# Side-chain preferences at an antibody interface with archaeal ribonuclease VapC

The target is an archaeal VapC, a member of a ribonuclease family known from toxin–antitoxin systems. The site considered here spans two helical stretches and the adjoining loops and strands, and the binder is an antibody Fv. Every structure and binding outcome described below comes from computational prediction, and none has been measured.

Target sequence: MIQDTSFIIDLLRGDENTKRLLNIVEKEARPQKLSSVTVLELYEGVVRSQTPETKRERVLEILETKHVVNADHIVMRKAGKLSGELIDDGERIEREDRIIAATALLNDEPVITRNAKHFGRIDGLEVRSY

Starting Fv: VH: QITLKESGPTLVKPTQTLTLTCTFSGFSGSIGLVQVSWIRQPPGKALEWLALILGTGRQQNNPSLKSRLTVTKDTSKNQVVLTMTNMDPVDTATYYCARVSATKGLDYWGQGTLVTVSS VL: DIQMTQSPSSLSTSVGDRVTITCRASQGIEKWLAWYQQKPGKAPKLLIYEASKLQSGVASRFSGSGSGTDFTFTISSLQPEDVATYFCQQIYTKLLTFGQGTKLEIK

Structure prediction before any mutation:
């Protein structure tokens, strides 16, 4: 199951809906995964934080519980193809979200996210939201 | 620097309940989302995974022992507690606690505590 | 439940020799395998994670390779201090299964 950046940010903030959904995921004893692009986005937040050292420690604590899936050449090709197909719909999905979606599709896994509307436009992608 | 230490009785009689405590020290954070595993090793034998307590406080237990095992987390004390019921001499082992990293595995271990089960 | 089969169960060899230990998973675990060293009377120590990455402070003579179901641990040139038992462990699921261990001795 691929956890997107919004889910991880909400988990860092202690959101109750996020904790409830994480509890359901943990019952399954399944691999908890995230894209390496989420690592990038989280560390952008570390640098911009008023307390970077504290934020870095919390980010590392969360990352230590997840399997990081690399955005390799195959993932990036899939993400590029998704971008071309979505331009015709007149609504844009951010580049990072397209990489996360491509990762999920190639791994045959659902995405868990706060942004169900964004991911729900991608054919063949199972989305779980809160 | 993170350190873990197991504490509890070193001698237990058959049928008694074992309670072991893992105490974290040497870091500035809470163990709120930290995952902790219990492992045992009978003398001269292989490592046996016992249980894991997850970030939410939910436990995952070795299926062969699951009815005997309870793991709880006390974030206010930075402690994880293992309870194992109906002890038998075959349960004589060194018991370890360890921090779980999904990326690295068990990257910080306690020193271990030998628990002997005999009358 | 993922079973980890480790081979050989014991090994006796000479200082300077290349040592190879294998670990096989009963199902695919991608790269999510760790290797541990345990010296007598001590807790295990993490050596290698993600099948091939060295933990900080671990000597470069230790290496690992593999993915999926078949994994290999290598000591390029055995040293006297490497006498220990070595364990693999899958960390793909939360049921953290260990291999049976390989006892390494110097003859």
């Amino acid at each position: 199951m691929i956890q997107d950046t919004s889910f991880i940010i909400d988990l860092l903030r202690g959101d109750e809906n996020t904790k409830r959904l994480l509890n359901i995921v943990e019952k399954e004893a399944r691999p908890q995964k995230l894209s390496s692009v989420t690592v990038l986005e989280l560390y952008e937040g570390v640098v911009r934080s008023q307390t970077p050292e504290t934020k870095r420690e919390r980010v590392l604590e969360i990352l230590e519980t997840k399997h990081v899936v690399n955005a390799d050449h195959i993932v990036m090709r899939k993400a590029g193809k998704l971008s071309g197909e979505l331009i015709d719909d007149g609504e844009r999905i951010e580049r990072e979200d397209r990489i996360i979606a491509a990762t999920a599709l190639l791994n045959d896994e659902p995405v868990i996210t706060r942004n169900a509307k964004h991911f729900g436009r991608i054919d063949g992608l199972e989305v779980r939201s809160y | 620097q993170i350190t873990l230490k197991e504490s509890g009785p070193t001698l237990v009689k058959p049928t008694q309940t074992l309670t072991l405590t893992c105490t974290f020290s040497g870091f500035s954070g809470s163990i709120g989302l930290v995952q902790v595993s219990w492992i045992r090793q009978p003398p001269g034998k292989a490592l046996e995974w016992l249980a894991l307590i997850l970030g939410t406080g939910r436990q995952q237990n070795n299926p062969s022992l699951k009815s005997r095992l309870t793991v709880t987390k006390d974030t206010s004390k930075n402690q994880v507690v293992l309870t194992m019921t109906n002890m038998d001499p075959v349960d004589t082992a060194t018991y370890y606690c360890a921090r779980v990293s999904a990326t690295k595995g068990l990257d910080y271990w306690g020193q271990g505590t030998l628990v002997t089960v005999s009358s | 439940d993922i079973q980890m089969t480790q081979s050989p169960s014991s090994l006796s060899t000479s200082v300077g020799d290349r040592v190879t230990i294998t670990c096989r998973a009963s199902q695919g675990i991608e790269k999510w395998l760790a290797w541990y060293q345990q010296k007598p009377g001590k807790a295990p120590k993490l050596l290698i994670y993600e099948a091939s990455k060295l933990q900080s402070g671990v000597a470069s003579r230790f290496s690992g390779s593999g993915s999926g179901t078949d994994f290999t641990f290598t000591i390029s040139s055995l040293q006297p201090e490497d006498v220990a038992t070595y364990f693999c462990q899958q960390i793909y699921t939360k049921l953290l299964t260990f291999g049976q261990g390989t006892k390494l001795e110097i003859k």

Residues are numbered sequentially along each chain, without a standard antibody scheme. In the starting model, CDR-H2 lies against the helix bearing target L22, E26 and K27, while CDR-H1 meets target I62. CDR-H3 runs alongside target E64 to H67, and the light chain reaches target P31, K33 and H67. Each mutant is built on the best design so far and compared with it.

## The CDR-H3 contact and its flanks

The first mutant combines heavy-chain S30D with light-chain I91T and is predicted to be of little consequence for binding. Serine and aspartate alike only graze target E61. Light-chain residue 91 hydrogen-bonds to target H67 through its backbone, which may explain why its side chain can change. A salt bridge appears between heavy-chain R99 and target E64 without evident benefit, and the starting design is retained.

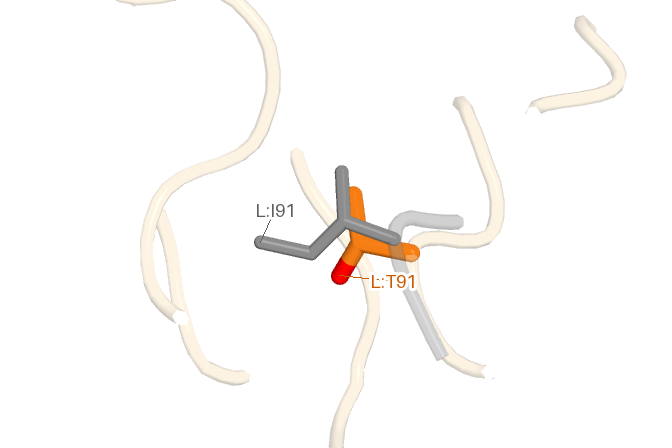
Light-chain I91T, with no target residue near enough to draw; close-ups show the old side chain in gray, the new one in orange and any target residues in blue. These views use one predicted model apiece and draw its polar contacts as dashes; a bond that most other predictions lack is treated as absent in the text.

With heavy-chain S101P, the predicted interface is likely worse than that of the best design so far. The serine hydrogen-bonds to target E64, whereas the mutant cannot be placed reliably on the target. Proline removes the hydroxyl and the backbone NH and restricts the loop, any of which could unsettle CDR-H3. The serine stays.

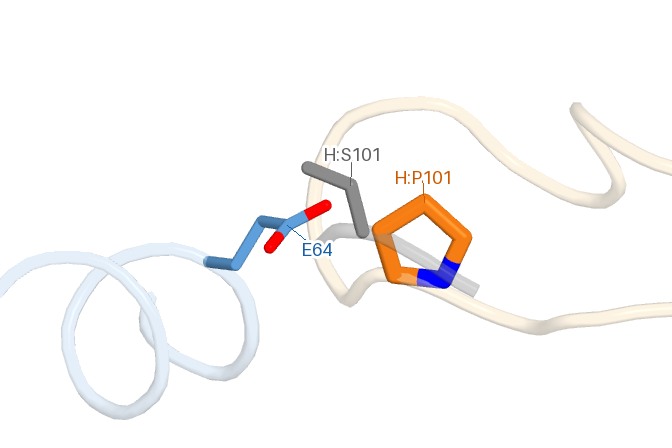
Heavy-chain S101P beside target E64.

In the mutant carrying heavy-chain A102H and T103K, the modelled interaction is weakened. The alanine makes backbone hydrogen bonds with target E64 and H67 and rests against target T65 and K66, while the threonine hardly reaches the surface. The mutant has no dependable bound geometry and is set aside. Crowding by histidine and repulsion between the new lysine and target K66 are both plausible, but cannot be separated.

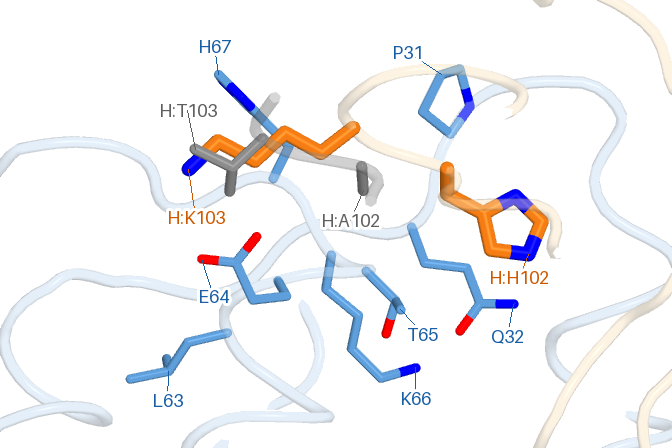
Heavy-chain A102H and T103K with target P31, Q32 and L63 to H67.

## CDR-H2 and the helix around target E26

Set against the best design so far, heavy-chain G55L is far superior in predicted binding. Glycine offers only a glancing contact with target E26. Leucine lies against target L22, I62 and T65, and its backbone hydrogen-bonds to target E26. Elsewhere, heavy-chain L33 gains contact with target R58 and E61, and light-chain K94 bonds to the backbone of target E26. The likely basis of the gain is that leucine covers a largely nonpolar patch between the two helices. It is carried forward.

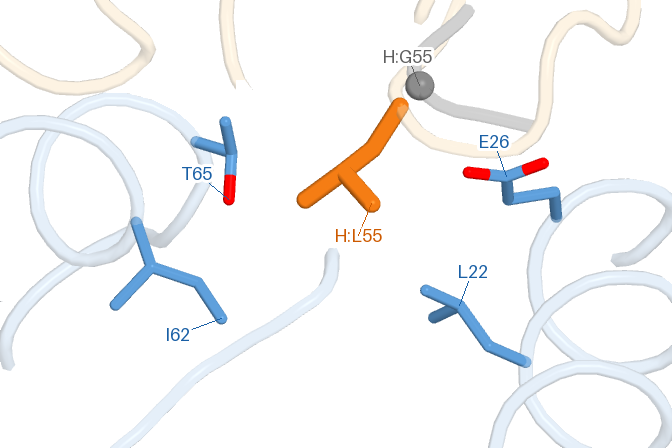
Heavy-chain G55L among target L22, E26, I62 and T65.

Heavy-chain R58V together with light-chain I91L is predicted to benefit binding. The arginine hydrogen-bonds to target N23 but holds a positive charge near target K27. Valine fits against target N23, E26 and K27 without that charge, while light-chain L91 keeps the backbone bond to target H67. Heavy-chain Q60 gains bonds to the backbone of target E26 and K27, light-chain K94 shifts a bond from target E26 to V25, and heavy-chain L33 leaves target R58. Relief of repulsion is a reasonable explanation, although neither substitution is tested alone. Both are kept.

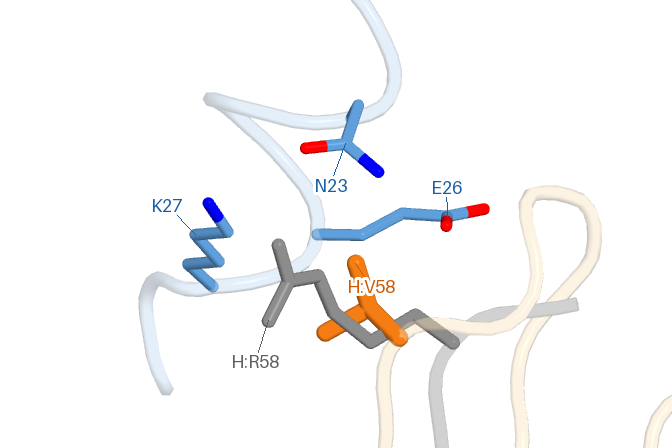
Heavy-chain R58V against target N23, E26 and K27.

For heavy-chain Q60M with T103E, the computed interface is likely far worse than that of the best design so far. Methionine touches target A29 but cannot replace the glutamine's hydrogen bonds to the backbone of target E26 and K27. The glutamate makes no lasting contact where threonine made marginal ones. Light-chain K94 also loses its bonds to the backbone of target V25, E28 and R30, turning to target T65. Loss of this polar network may account for the decline, though repulsion between the glutamate and target E64 could contribute. Neither substitution is kept.

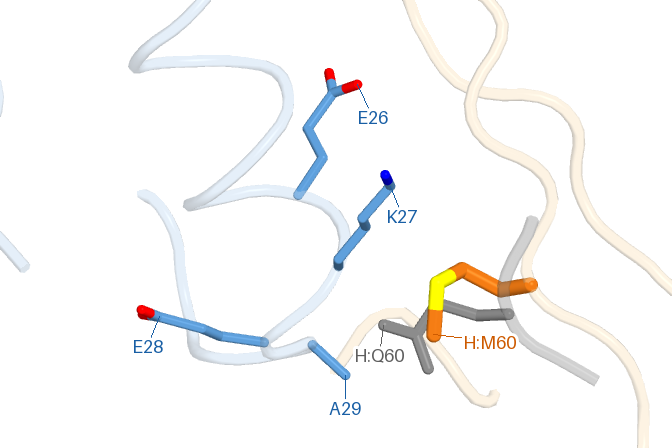
Heavy-chain Q60M beside target E26 to A29.

## The surface around target E61 and E64

In the heavy-chain L33K and A102V mutant, the predicted interaction is preserved. Lysine lies against target E61 as leucine does. Valine keeps the backbone pairing with target E64 and the contacts with target T65 and K66, and it packs against target H67 in place of a hydrogen bond. The bonds from heavy-chain S101 to target E64 and from heavy-chain Q60 to target K27 disappear, as does an unfavorable approach of heavy-chain D107 to target E64. These effects may offset one another, and the pair is not adopted.

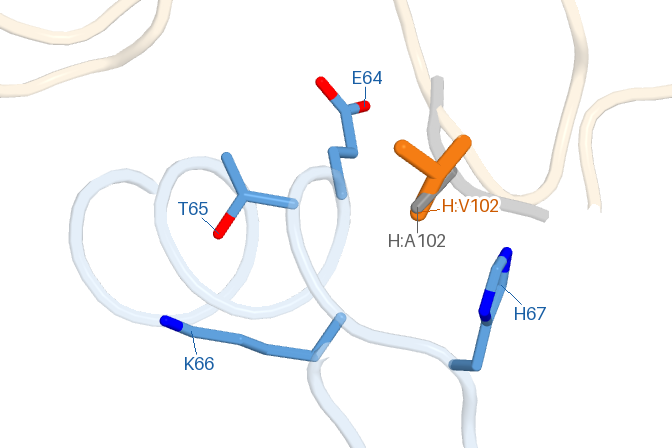
Heavy-chain A102V along target E64 to H67.

When heavy-chain L33Y and V58T are compared with the best design so far, predicted binding is essentially indistinguishable. Tyrosine extends the leucine's contact with target E61 to target R58 and I62, and hydrogen-bonds to that arginine. Threonine stays against target E26 and K27 and adds bonds to target N23 and E26, while light-chain K94 loses its bond to target V25. The new polar contacts may only repay the cost of displacing water. Neither substitution is carried forward.

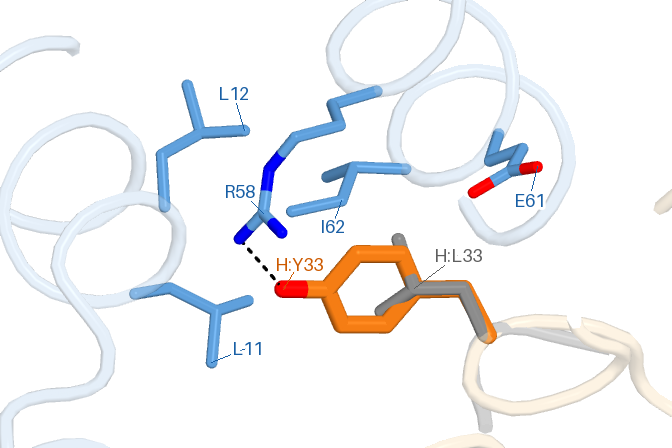
Heavy-chain L33Y with target L11, L12, R58, E61 and I62.

## CDR-L3 and the neighboring heavy-chain loops

Light-chain K94P is computed to be beneficial for binding. The lysine residue hydrogen-bonds to the backbone of target V25, E28, A29 and R30 and touches target E26 and Q32, whereas proline simply rests on target A29. Heavy-chain Q60 also settles against target A29 and gives up its bond to target K27. The contacts alone do not explain the improvement, though proline may hold CDR-L3 in a suitable shape. This mutant becomes the best design so far.

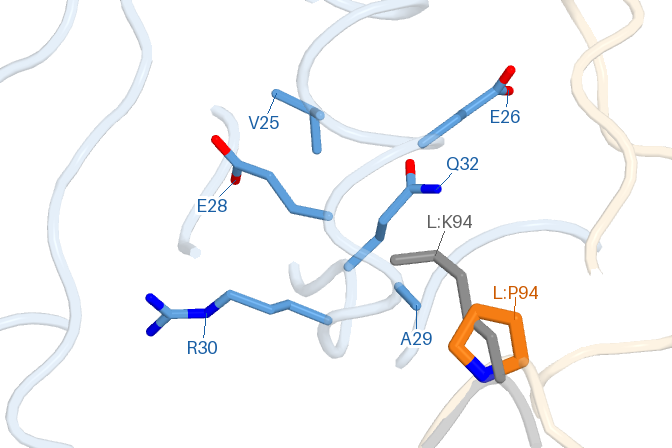
Light-chain K94P with target V25, E26, E28, A29, R30 and Q32.

The modelled interface with heavy-chain L54H and S101W is likely poorer than that of the best design so far. Histidine, like leucine, lies against target E26, while tryptophan exchanges the serine's hydrogen bond to target E64 for packing. Heavy-chain Q60 loses its bond to the backbone of target E26. Heavy-chain L33 gains contact with target I62, and target E64 pairs with heavy-chain R99 and is no longer close to heavy-chain D107, but these changes apparently do not compensate. Either substitution could be responsible, and both are dropped.

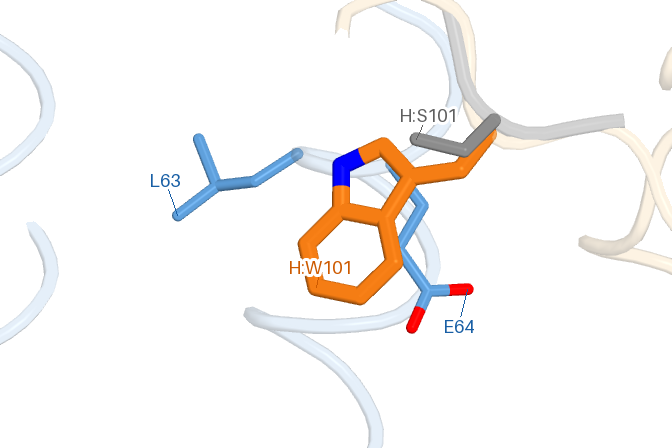
Heavy-chain S101W beside target L63 and E64.

In the heavy-chain V100T mutant, the interaction is expected to be maintained. Valine only brushes target E64, and threonine has no consistent contact, which suggests that this side chain contributes little directly. Heavy-chain D107 again parts from target E64 without evident benefit. Valine is retained.

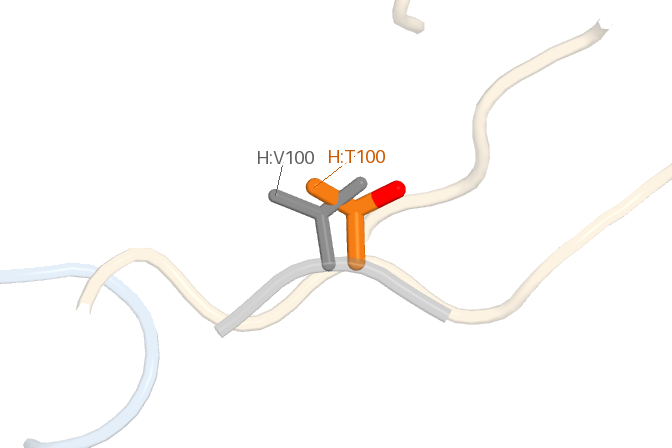
Heavy-chain V100T, with no target residue close enough to be shown.

Heavy-chain L33F is indistinguishable from the best design so far in predicted binding. Phenylalanine keeps the contact with target E61 and adds target I62. Taken with the lysine and tyrosine mutants, this suggests a tolerant position at which extra contact brings little. Leucine remains.

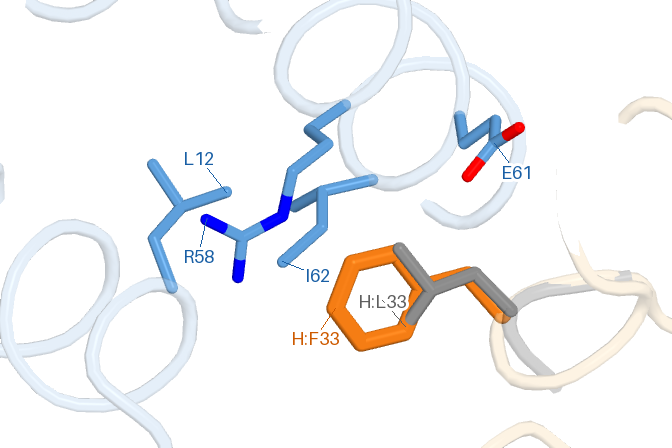
Heavy-chain L33F with target L12, R58, E61 and I62.

For predicted binding, light-chain T93L is inconsequential. Threonine scarcely meets target A29, whereas leucine reaches target P31. The added nonpolar contact may be too peripheral to matter, and the substitution is not kept.

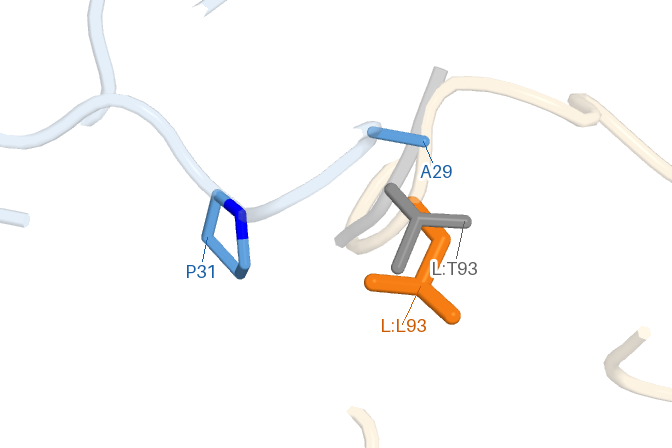
Light-chain T93L near target A29 and P31.

With light-chain P94I, the predicted interface is likely worse than that of the best design so far. Isoleucine still rests on target A29, but heavy-chain Q60 loses its contact with that residue. Since proline outranks both lysine and isoleucine, its advantage probably lies in its compact ring or backbone restraint more than in nonpolar character alone. Proline stays.

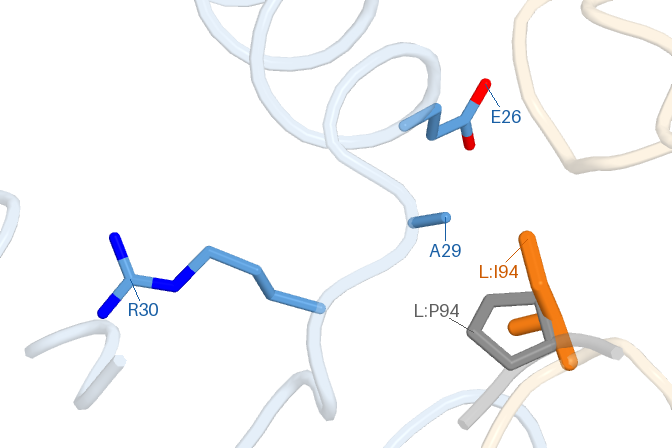
Light-chain P94I with target E26, A29 and R30.

## The margins of the interface

In the heavy-chain S30R mutant, the computed interaction is preserved. Arginine, like serine and aspartate, only skims target E61, so charge here seems unimportant. The salt bridge from heavy-chain R99 to target E64 appears again without a clear gain, and serine is retained.

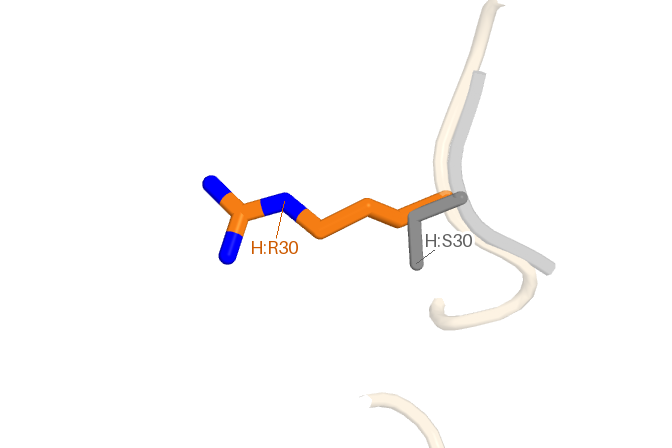
Heavy-chain S30R, with no target residue near enough to appear.

Compared with the best design so far, light-chain Y92F gives about the same predicted binding. Both rings lie against target P31, which implies that the hydroxyl is dispensable. The substitution is not adopted.

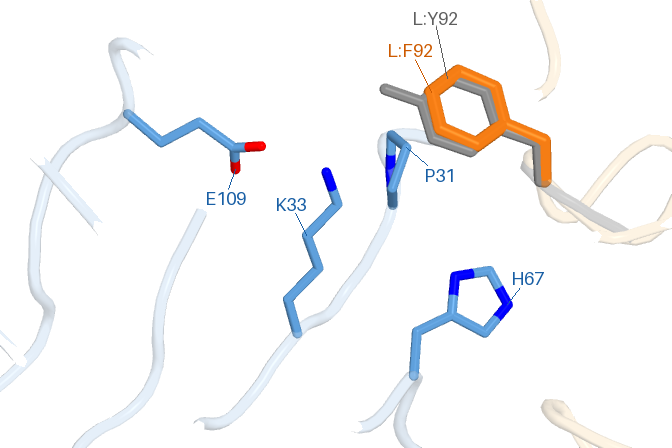
Light-chain Y92F with target P31, K33, H67 and E109.

## The interface as a whole

The best design overall carries heavy-chain G55L and R58V with light-chain I91L and K94P. Its predicted binding is far better than that of the starting Fv, and its interface is modelled with confidence.

Final Fv: VH: QITLKESGPTLVKPTQTLTLTCTFSGFSGSIGLVQVSWIRQPPGKALEWLALILLTGVQQNNPSLKSRLTVTKDTSKNQVVLTMTNMDPVDTATYYCARVSATKGLDYWGQGTLVTVSS VL: DIQMTQSPSSLSTSVGDRVTITCRASQGIEKWLAWYQQKPGKAPKLLIYEASKLQSGVASRFSGSGSGTDFTFTISSLQPEDVATYFCQQLYTPLLTFGQGTKLEIK

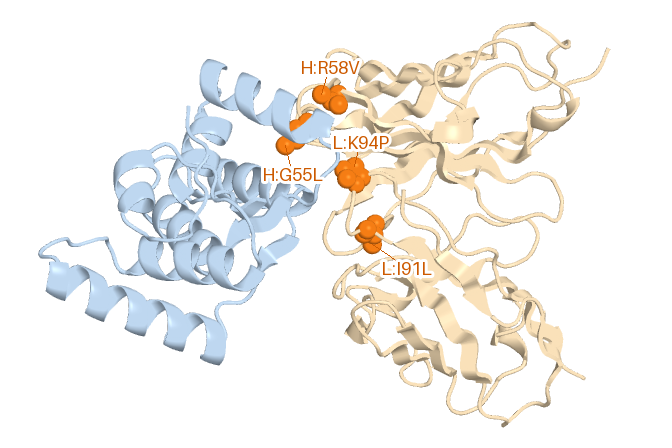
The final complex, with the target in pale blue, the binder in pale orange and the side chains that differ from the start as orange spheres.

The predictions most clearly favor a nonpolar side chain such as leucine at heavy-chain 55, spanning target L22, I62 and T65, and proline at light-chain 94, against target A29. Paired substitutions also point to a small uncharged residue at heavy-chain 58 near target K27, and to glutamine at heavy-chain 60 for bonding to the target backbone. Along target E64 to H67, the models favor serine at heavy-chain 101 and a small residue, alanine or valine, at heavy-chain 102 that preserves backbone pairing. Either tyrosine or phenylalanine at light-chain 92 serves against target P31. The contacts of heavy-chain Q35 and T56 and light-chain E30 and W32 persist but are untested.

The predictions disfavor glycine at heavy-chain 55, proline at heavy-chain 101, and lysine or isoleucine at light-chain 94. Less certainly, they argue against bulky rings at heavy-chain 101 and 102, positive charge at heavy-chain 58 and methionine at heavy-chain 60. Histidine at heavy-chain 54 and charged residues at heavy-chain 103 occur only in poorer double mutants, so their own effects remain unresolved. Heavy-chain 30, 33 and 100 and light-chain 93 tolerate the substitutions tried, and additional contacts there bring no predicted advantage.